# A strand and two helices against a transporter-associated domain

A methionine at the very start of the target chain marked this site, lying beside the edge of a β-sheet where another strand could dock. The target was a transporter-associated domain-containing protein from a marine sediment metagenome, possibly just one domain of it, and the binder was an 89-residue miniprotein.

Target sequence: MRIEEANEELGLELPEGEYETVAGFVLDLLGDIPKPGQKLKYKDLKLVITEMRGVKIEKILLTKERHAASAG

Starting binder: HPEEEVGGGEDDFDALLALLALLRRQALAKRPDARKARRFLREIVRLAKKSRKMRRRAKRSFARIARRARKRGNYRLARRILVYRRMLQ

The two are predicted to dock like this:
């Protein structure tokens, strides 16, 4: 999924950089090649790498963390 | 629903560029992580061999990154980059 699509379709605010995809963002954020099950955080977003194909990230689970005192 | 599963969206060329960026960060680091750098080098070579376009890109990038590593004082990494570059001949 491209960063633009993720931000628009999922209501995210992923930063742009020298990458065009969510996988590229993950590599940039981690500074390394992840393993399956690798967990990452970006602001209120939790990312779990659920599937790898070689060094390519195939699937990422995105979860927005909730704040107990949030407006909800 | 707070959970969404997305595809990574990388083709081989995108993966190559990302690995080159990771290698460049090691070349410019005050203390490069040799294990990470070696892993990046190995995977860059594997991807680059899939096409002439990627091979040419990796060869050029390795030369530039090795020079940056040398200017940073990371001489062992610079030499290792050039060893891997020869594998793309």
């Amino acid at each position: 999924m491209r960063i633009e699509e993720a931000n628009e379709e999922l209501g995210l605010e992923l930063p742009e950089g020298e990458y065009e995809t969510v996988a590229g963002f993950v590599l940039d954020l981690l500074g390394d090649i992840p393993k399956p099950g690798q967990k990452l955080k970006y602001k209120d977003l939790k990312l779990v790498i659920t599937e790898m194909r070689g060094v390519k990230i195939e699937k990422i689970l995105l979860t927005k963390e909730r704040h107990a005192a949030s407006a909800g | 629903h707070p959970e969404e599963e997305v595809g990574g969206g990388e083709d081989d060329f995108d993966a190559l560029l990302a690995l080159l960026a990771l290698l460049r960060r090691q070349a410019l680091a005050k203390r490069p992580d040799a294990r990470k750098a070696r892993r990046f080098l190995r995977e860059i070579v594997r991807l680059a061999k899939k096409s002439r376009k990627m091979r040419r890109r990796a060869k050029r990038s390795f030369a530039r990154i090795a020079r940056r590593a040398r200017k940073r004082g990371n001489y062992r990494l610079a030499r290792r980059i050039l060893v891997y570059r020869r594998m793309l001949q």

All structures and outcomes here were computed, and none was measured.

The binder laid its N-terminal strand along the target's Ile60 to Lys64, turned through a glycine-rich loop, and set two helices against the region around target Asp32, Ile33 and Val55. Each design was made from, and compared with, the best so far, called the reference. Substitutions always refer to the binder.

## The helices and the connecting loop

L22A was predicted to bind worse than the starting design and was dropped. Leu22, in the first helix, had rested against the target's Gly31 and Asp32. Alanine probably left that surface uncovered, although the variant's placement was too uncertain to read contacts from.

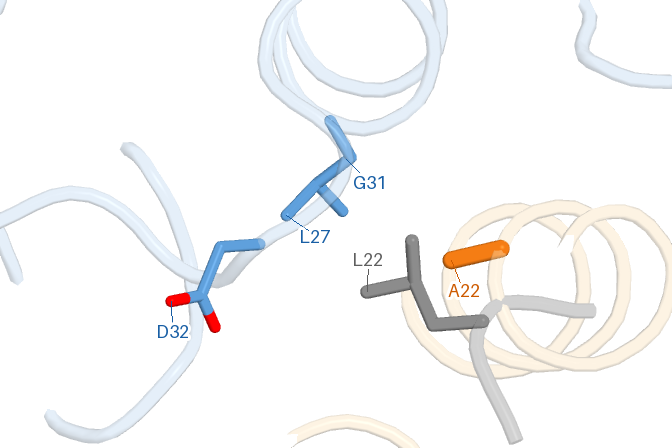
L22A beside target Leu27, Gly31 and Asp32, with the old side chain gray, the new one orange and target residues blue. Only one of the repeated predictions is pictured each time, with dashes for its possible hydrogen bonds; the text follows the consensus of the predictions, so the two can differ.

E10N improved predicted binding and became the reference. In the loop, Glu10 had only leaned on target Ala23. Asparagine kept that contact and added a hydrogen bond to target Thr21, suggesting that a short, neutral amide suited the spot. Binder Arg39 also picked up target Ile33.

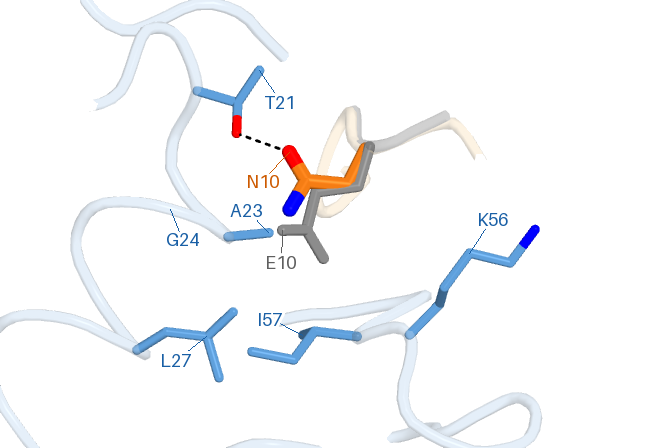
E10N near target Thr21, Ala23 and Gly24.

E3L+D12W+L22A brought a large predicted loss and was discarded. The strand's Glu3 had lain across target Leu61 and Thr63, while Asp12 in the first helix had formed a salt bridge with target Lys56. Tryptophan could not supply that charge, and L22A had already been unfavorable alone. No dependable complex emerged, and the blame could not be divided.

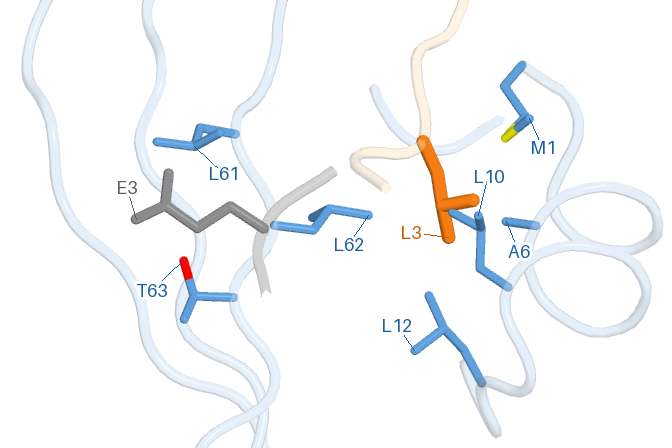
E3L near target Leu61, Leu62 and Thr63, with the variant laid onto the earlier design's pose.

E43A gave a better predicted binder and was carried forward. Position 43, in the second helix, touched target Val55 before and after, so the gain plausibly came from removing a carboxylate from a greasy surface. Binder Leu47 now reached Val55 too, and binder Val6 met target Val22, while Arg39 let go of Ile33.

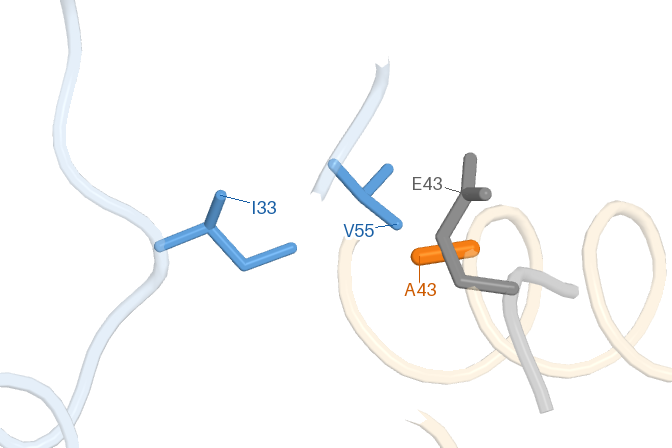
E43A beside target Ile33 and Val55.

N10D reduced predicted binding, so asparagine stayed. Aspartate retained both the hydrogen bond to target Thr21 and the contact with Ala23, so these did not explain the loss. Since glutamate had also fared worse than asparagine, negative charge was probably unwelcome here, close to an already acidic stretch of the target.

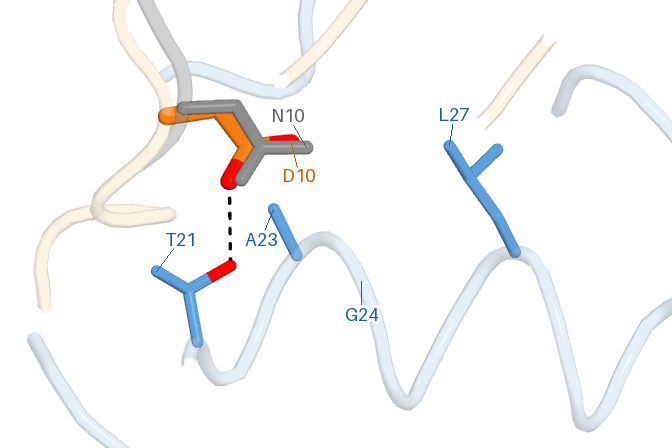
N10D near target Thr21, Ala23 and Leu27.

## The strand and its glycine-rich turn

E4L was predicted to bind far worse and was set aside. Leucine still touched target Leu10, as Glu4 had, but the backbone hydrogen bond to target Leu62 disappeared. So did the bond from binder Glu5 to target Thr50, and binder Lys50 came near the like-charged target Lys56. A hydrophobic neighborhood might have seemed to invite leucine, but this side chain apparently disturbed the strand pairing.

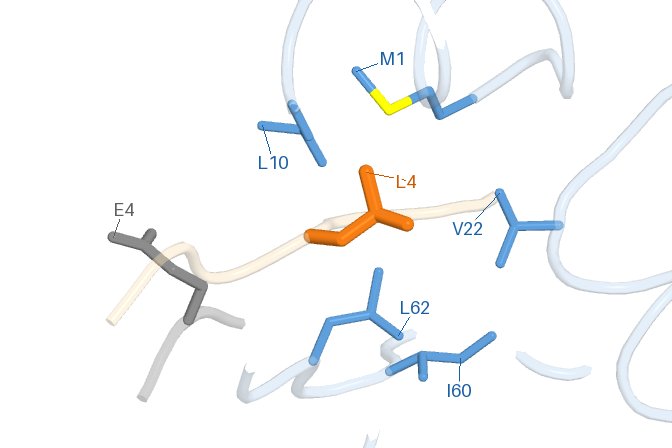
E4L among target Met1, Leu10 and Leu62, with the old binder laid onto the new pose.

With G8R+L47G, predicted binding fell sharply, and neither substitution was kept. Gly8 had made backbone hydrogen bonds to target Ala23 and Glu58, in a turn that may have had no room for arginine. Glycine at 47 removed the side chain touching target Val55 and could have weakened the second helix. The variant had no reliable placement, and either change might have been responsible.

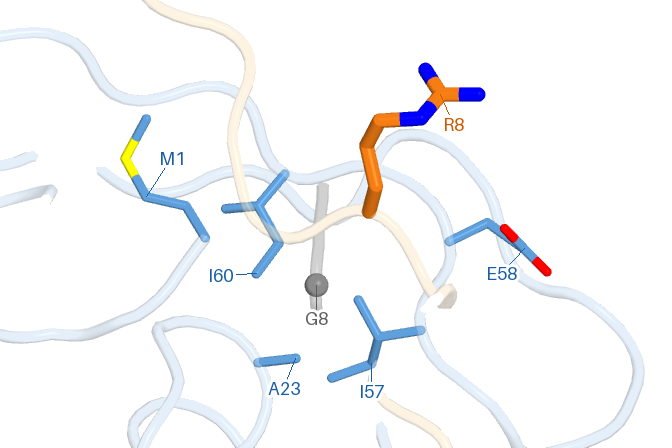
G8R near target Ala23, Ile57 and Glu58.

P2E+G7E+G9E was a much poorer predicted binder and was not retained. Glu2 gained a backbone hydrogen bond to target Lys64, and Glu7 preserved the one to Met1. Glu9, replacing a glycine that had only grazed the target, bonded to Thr21 and the Ile57 backbone. However, the bonds from binder Gly8 to target Ala23 and from binder Asn10 to Thr21 were lost. The new contacts seemed to come at the expense of the loop's original fit.

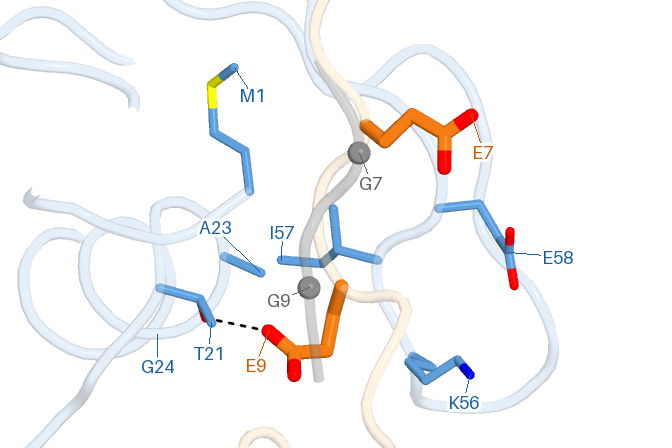
G9E and G7E near target Met1, Thr21, Ala23 and Ile57.

N10L+D11G+L19I also produced a large predicted loss, leaving the reference in place. Leucine at 10 lay against target Thr21 and Ala23 but could not hydrogen-bond through its side chain, and binder Gly8 lost its bond to Ala23. Position 11 stayed marginal to target Lys56, while position 19 in the first helix traded target Ile33 for Val55. Weaker loop anchoring was a plausible cause, though no substitution was isolated.

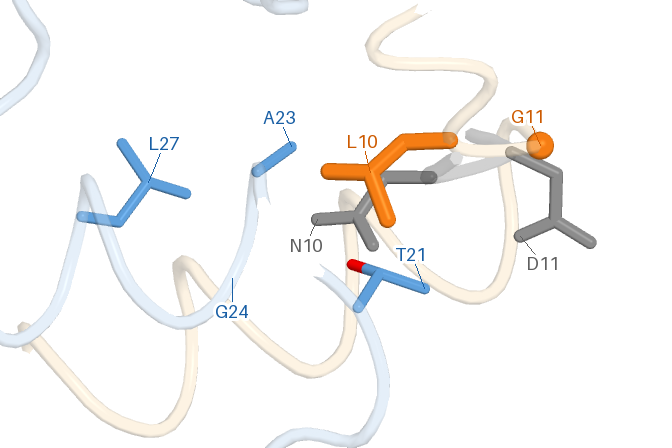
N10L and D11G near target Thr21, Ala23 and Leu27.

## The Val55 patch and the sheet edge

D14Q+A43W was predicted to bind better and became the reference. Asp14 in the first helix had made no steady contact, and glutamine only brushed target Glu20 and Thr21. Where Ala43 had touched Val55 alone, tryptophan spread over target Ile33, Gly54 and Val55, and binder Leu19 also reached Val55. Fuller coverage of this nonpolar patch was the likelier explanation, but removing an acid near Glu20 may have helped as well.

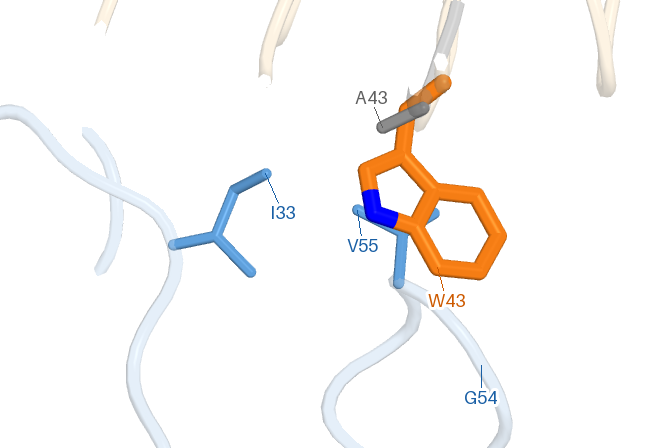
A43W beside target Ile33, Gly54 and Val55.

E3R left predicted binding essentially unchanged and was not adopted. Arginine lay over target Leu61 and Thr63 just as glutamate had. The contact probably relied on the aliphatic stem common to both, with the charge mattering little.

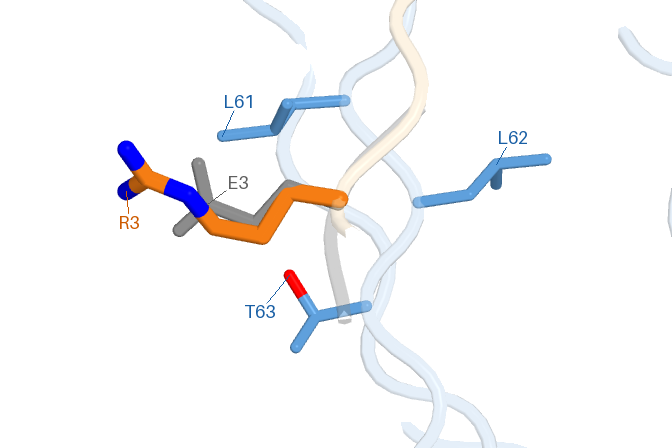
E3R beside target Leu61, Leu62 and Thr63.

For P2E+E3R+E4V, predicted binding again stayed about level, and the reference stood. Glu2 added the backbone bond to target Lys64, while Arg3 kept Thr63 but lost Leu61. Val4 touched target Leu10 and Leu62 and, unlike leucine earlier, preserved the backbone bond to Leu62. Valine's compact, β-branched shape may have suited the strand better, although its companions could have masked a cost.

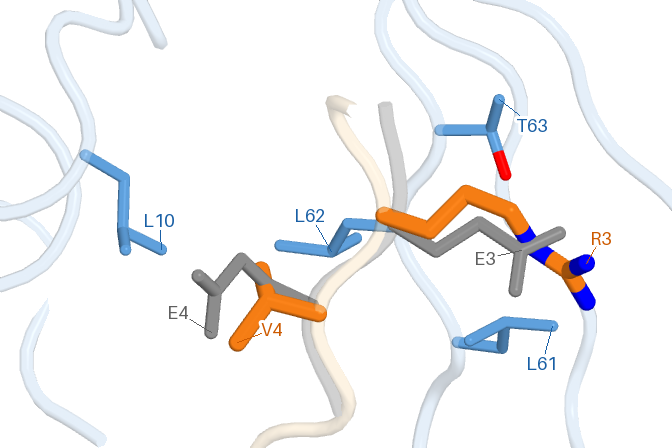
E4V and E3R near target Leu10, Leu61, Leu62 and Thr63.

P2E+G7D+A18N delivered a predicted gain, and all three were carried forward. Glu2 made the backbone bond to target Lys64 that proline, lacking an amide hydrogen, could not donate. Asp7 kept the backbone bond to target Met1 and added a salt bridge with Lys59. In the first helix, Asn18 settled against target Leu27, which alanine had scarcely reached, and binder Gly8 gained a bond to Thr21. P2E had appeared before in designs that brought no gain, so it could not simply be given the credit.

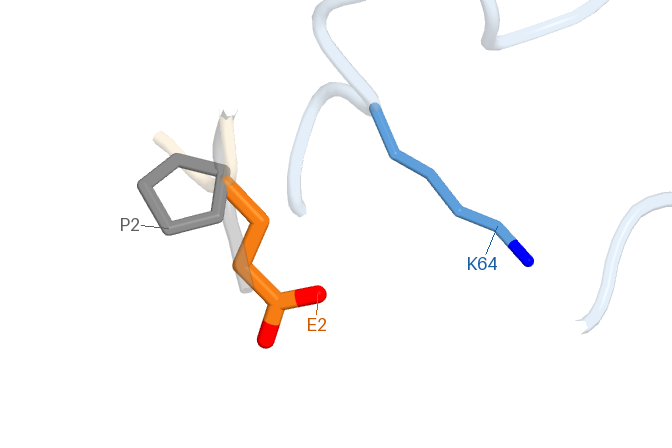
P2E beside target Lys64.

## The loop and the edges of the interface

G9E+D12E+A21L was predicted to bind far worse and was abandoned. Glu9 again bonded to the target's Ile57 backbone, but binder Gly8 and Asn10 both lost their bonds to Thr21. Lengthening Asp12 to glutamate kept the charge yet broke the salt bridge with target Lys56. Leu21 made closer contact with target Glu18 than alanine had, evidently without compensating. Both designs containing G9E had disrupted the loop's bonds, which made it a suspect, though it was never tested alone.

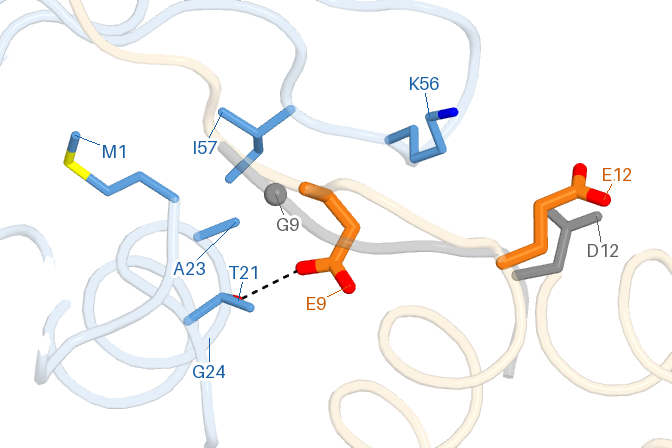
G9E and D12E near target Thr21, Ala23, Lys56 and Ile57.

F40Y made a poorer predicted binder, and phenylalanine remained. In the second helix, tyrosine kept the ring's contacts with target Asp32 and Ile33 and added hydrogen bonds to Asp32 and the Gly31 backbone. Meanwhile, binder Trp43 lost target Ile33 and binder Leu22 lost target Leu27. Accommodating the hydroxyl may have cost more in neighboring packing than its bonds returned.

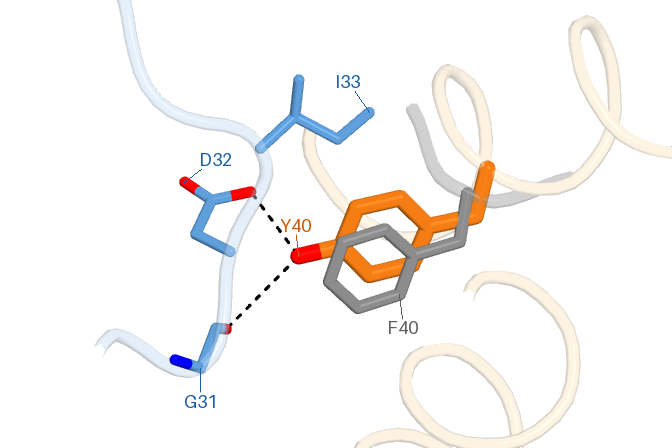
F40Y beside target Gly31, Asp32 and Ile33.

E2K made no appreciable difference to predicted binding and was not taken up. Lysine formed the same backbone bond to target Lys64 as glutamate, consistent with a position that worked through its main chain whatever its charge.

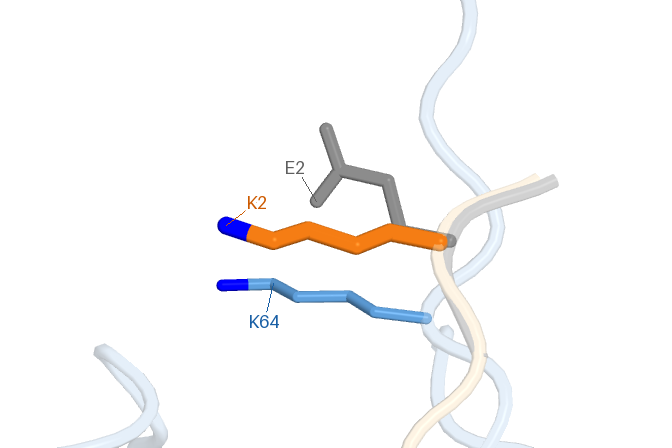
E2K beside target Lys64.

## What the target wants

The best design carried P2E+G7D+E10N+D14Q+A18N+E43W. It was predicted to bind far better than the start, with a confidently modelled interface.

Final binder: HEEEEVDGGNDDFQALLNLLALLRRQALAKRPDARKARRFLRWIVRLAKKSRKMRRRAKRSFARIARRARKRGNYRLARRILVYRRMLQ

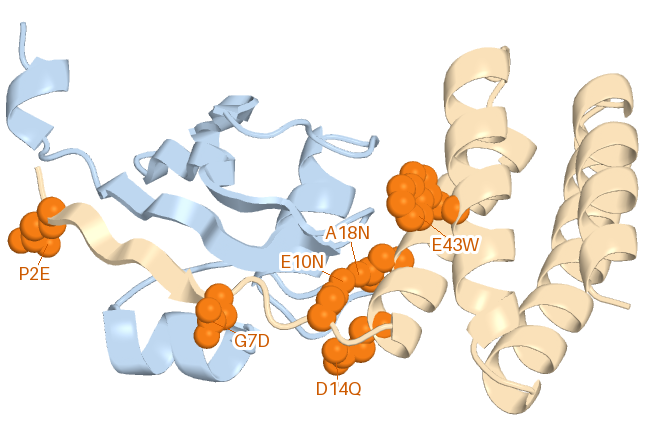
The final complex, with the target pale blue, the binder pale orange and side chains that differ from the start as orange spheres.

The predictions favored an intact strand, with binder positions 2, 4, 6 and 7 bonded to the backbone of target Lys64, Leu62, Ile60 and Met1. Either charge was tolerated at 2 and 3. Position 4 took glutamate or, in combination, valine, but leucine was disfavored. In the loop, the favored arrangement was glycine at 8 and 9 with a neutral asparagine at 10 reaching target Thr21. Aspartates at binder positions 7 and 12 paired with target Lys59 and Lys56.

On the helices, the predictions favored nonpolar coverage of the target surface from Leu27 to Ile33 and around Val55, supplied by binder Leu19, Leu22, Phe40, Trp43 and Leu47. Binder Arg24, Arg25 and Arg39 formed salt bridges with target Glu18, Asp28 and Asp32, though these were never varied. The changes to avoid, by prediction, were acids at 10 or 43, alanine at 22, a hydroxyl on the ring at 40 and, less certainly, long side chains at 8 or 9. Extra hydrogen bonds brought no predicted benefit where they displaced existing bonds or packing.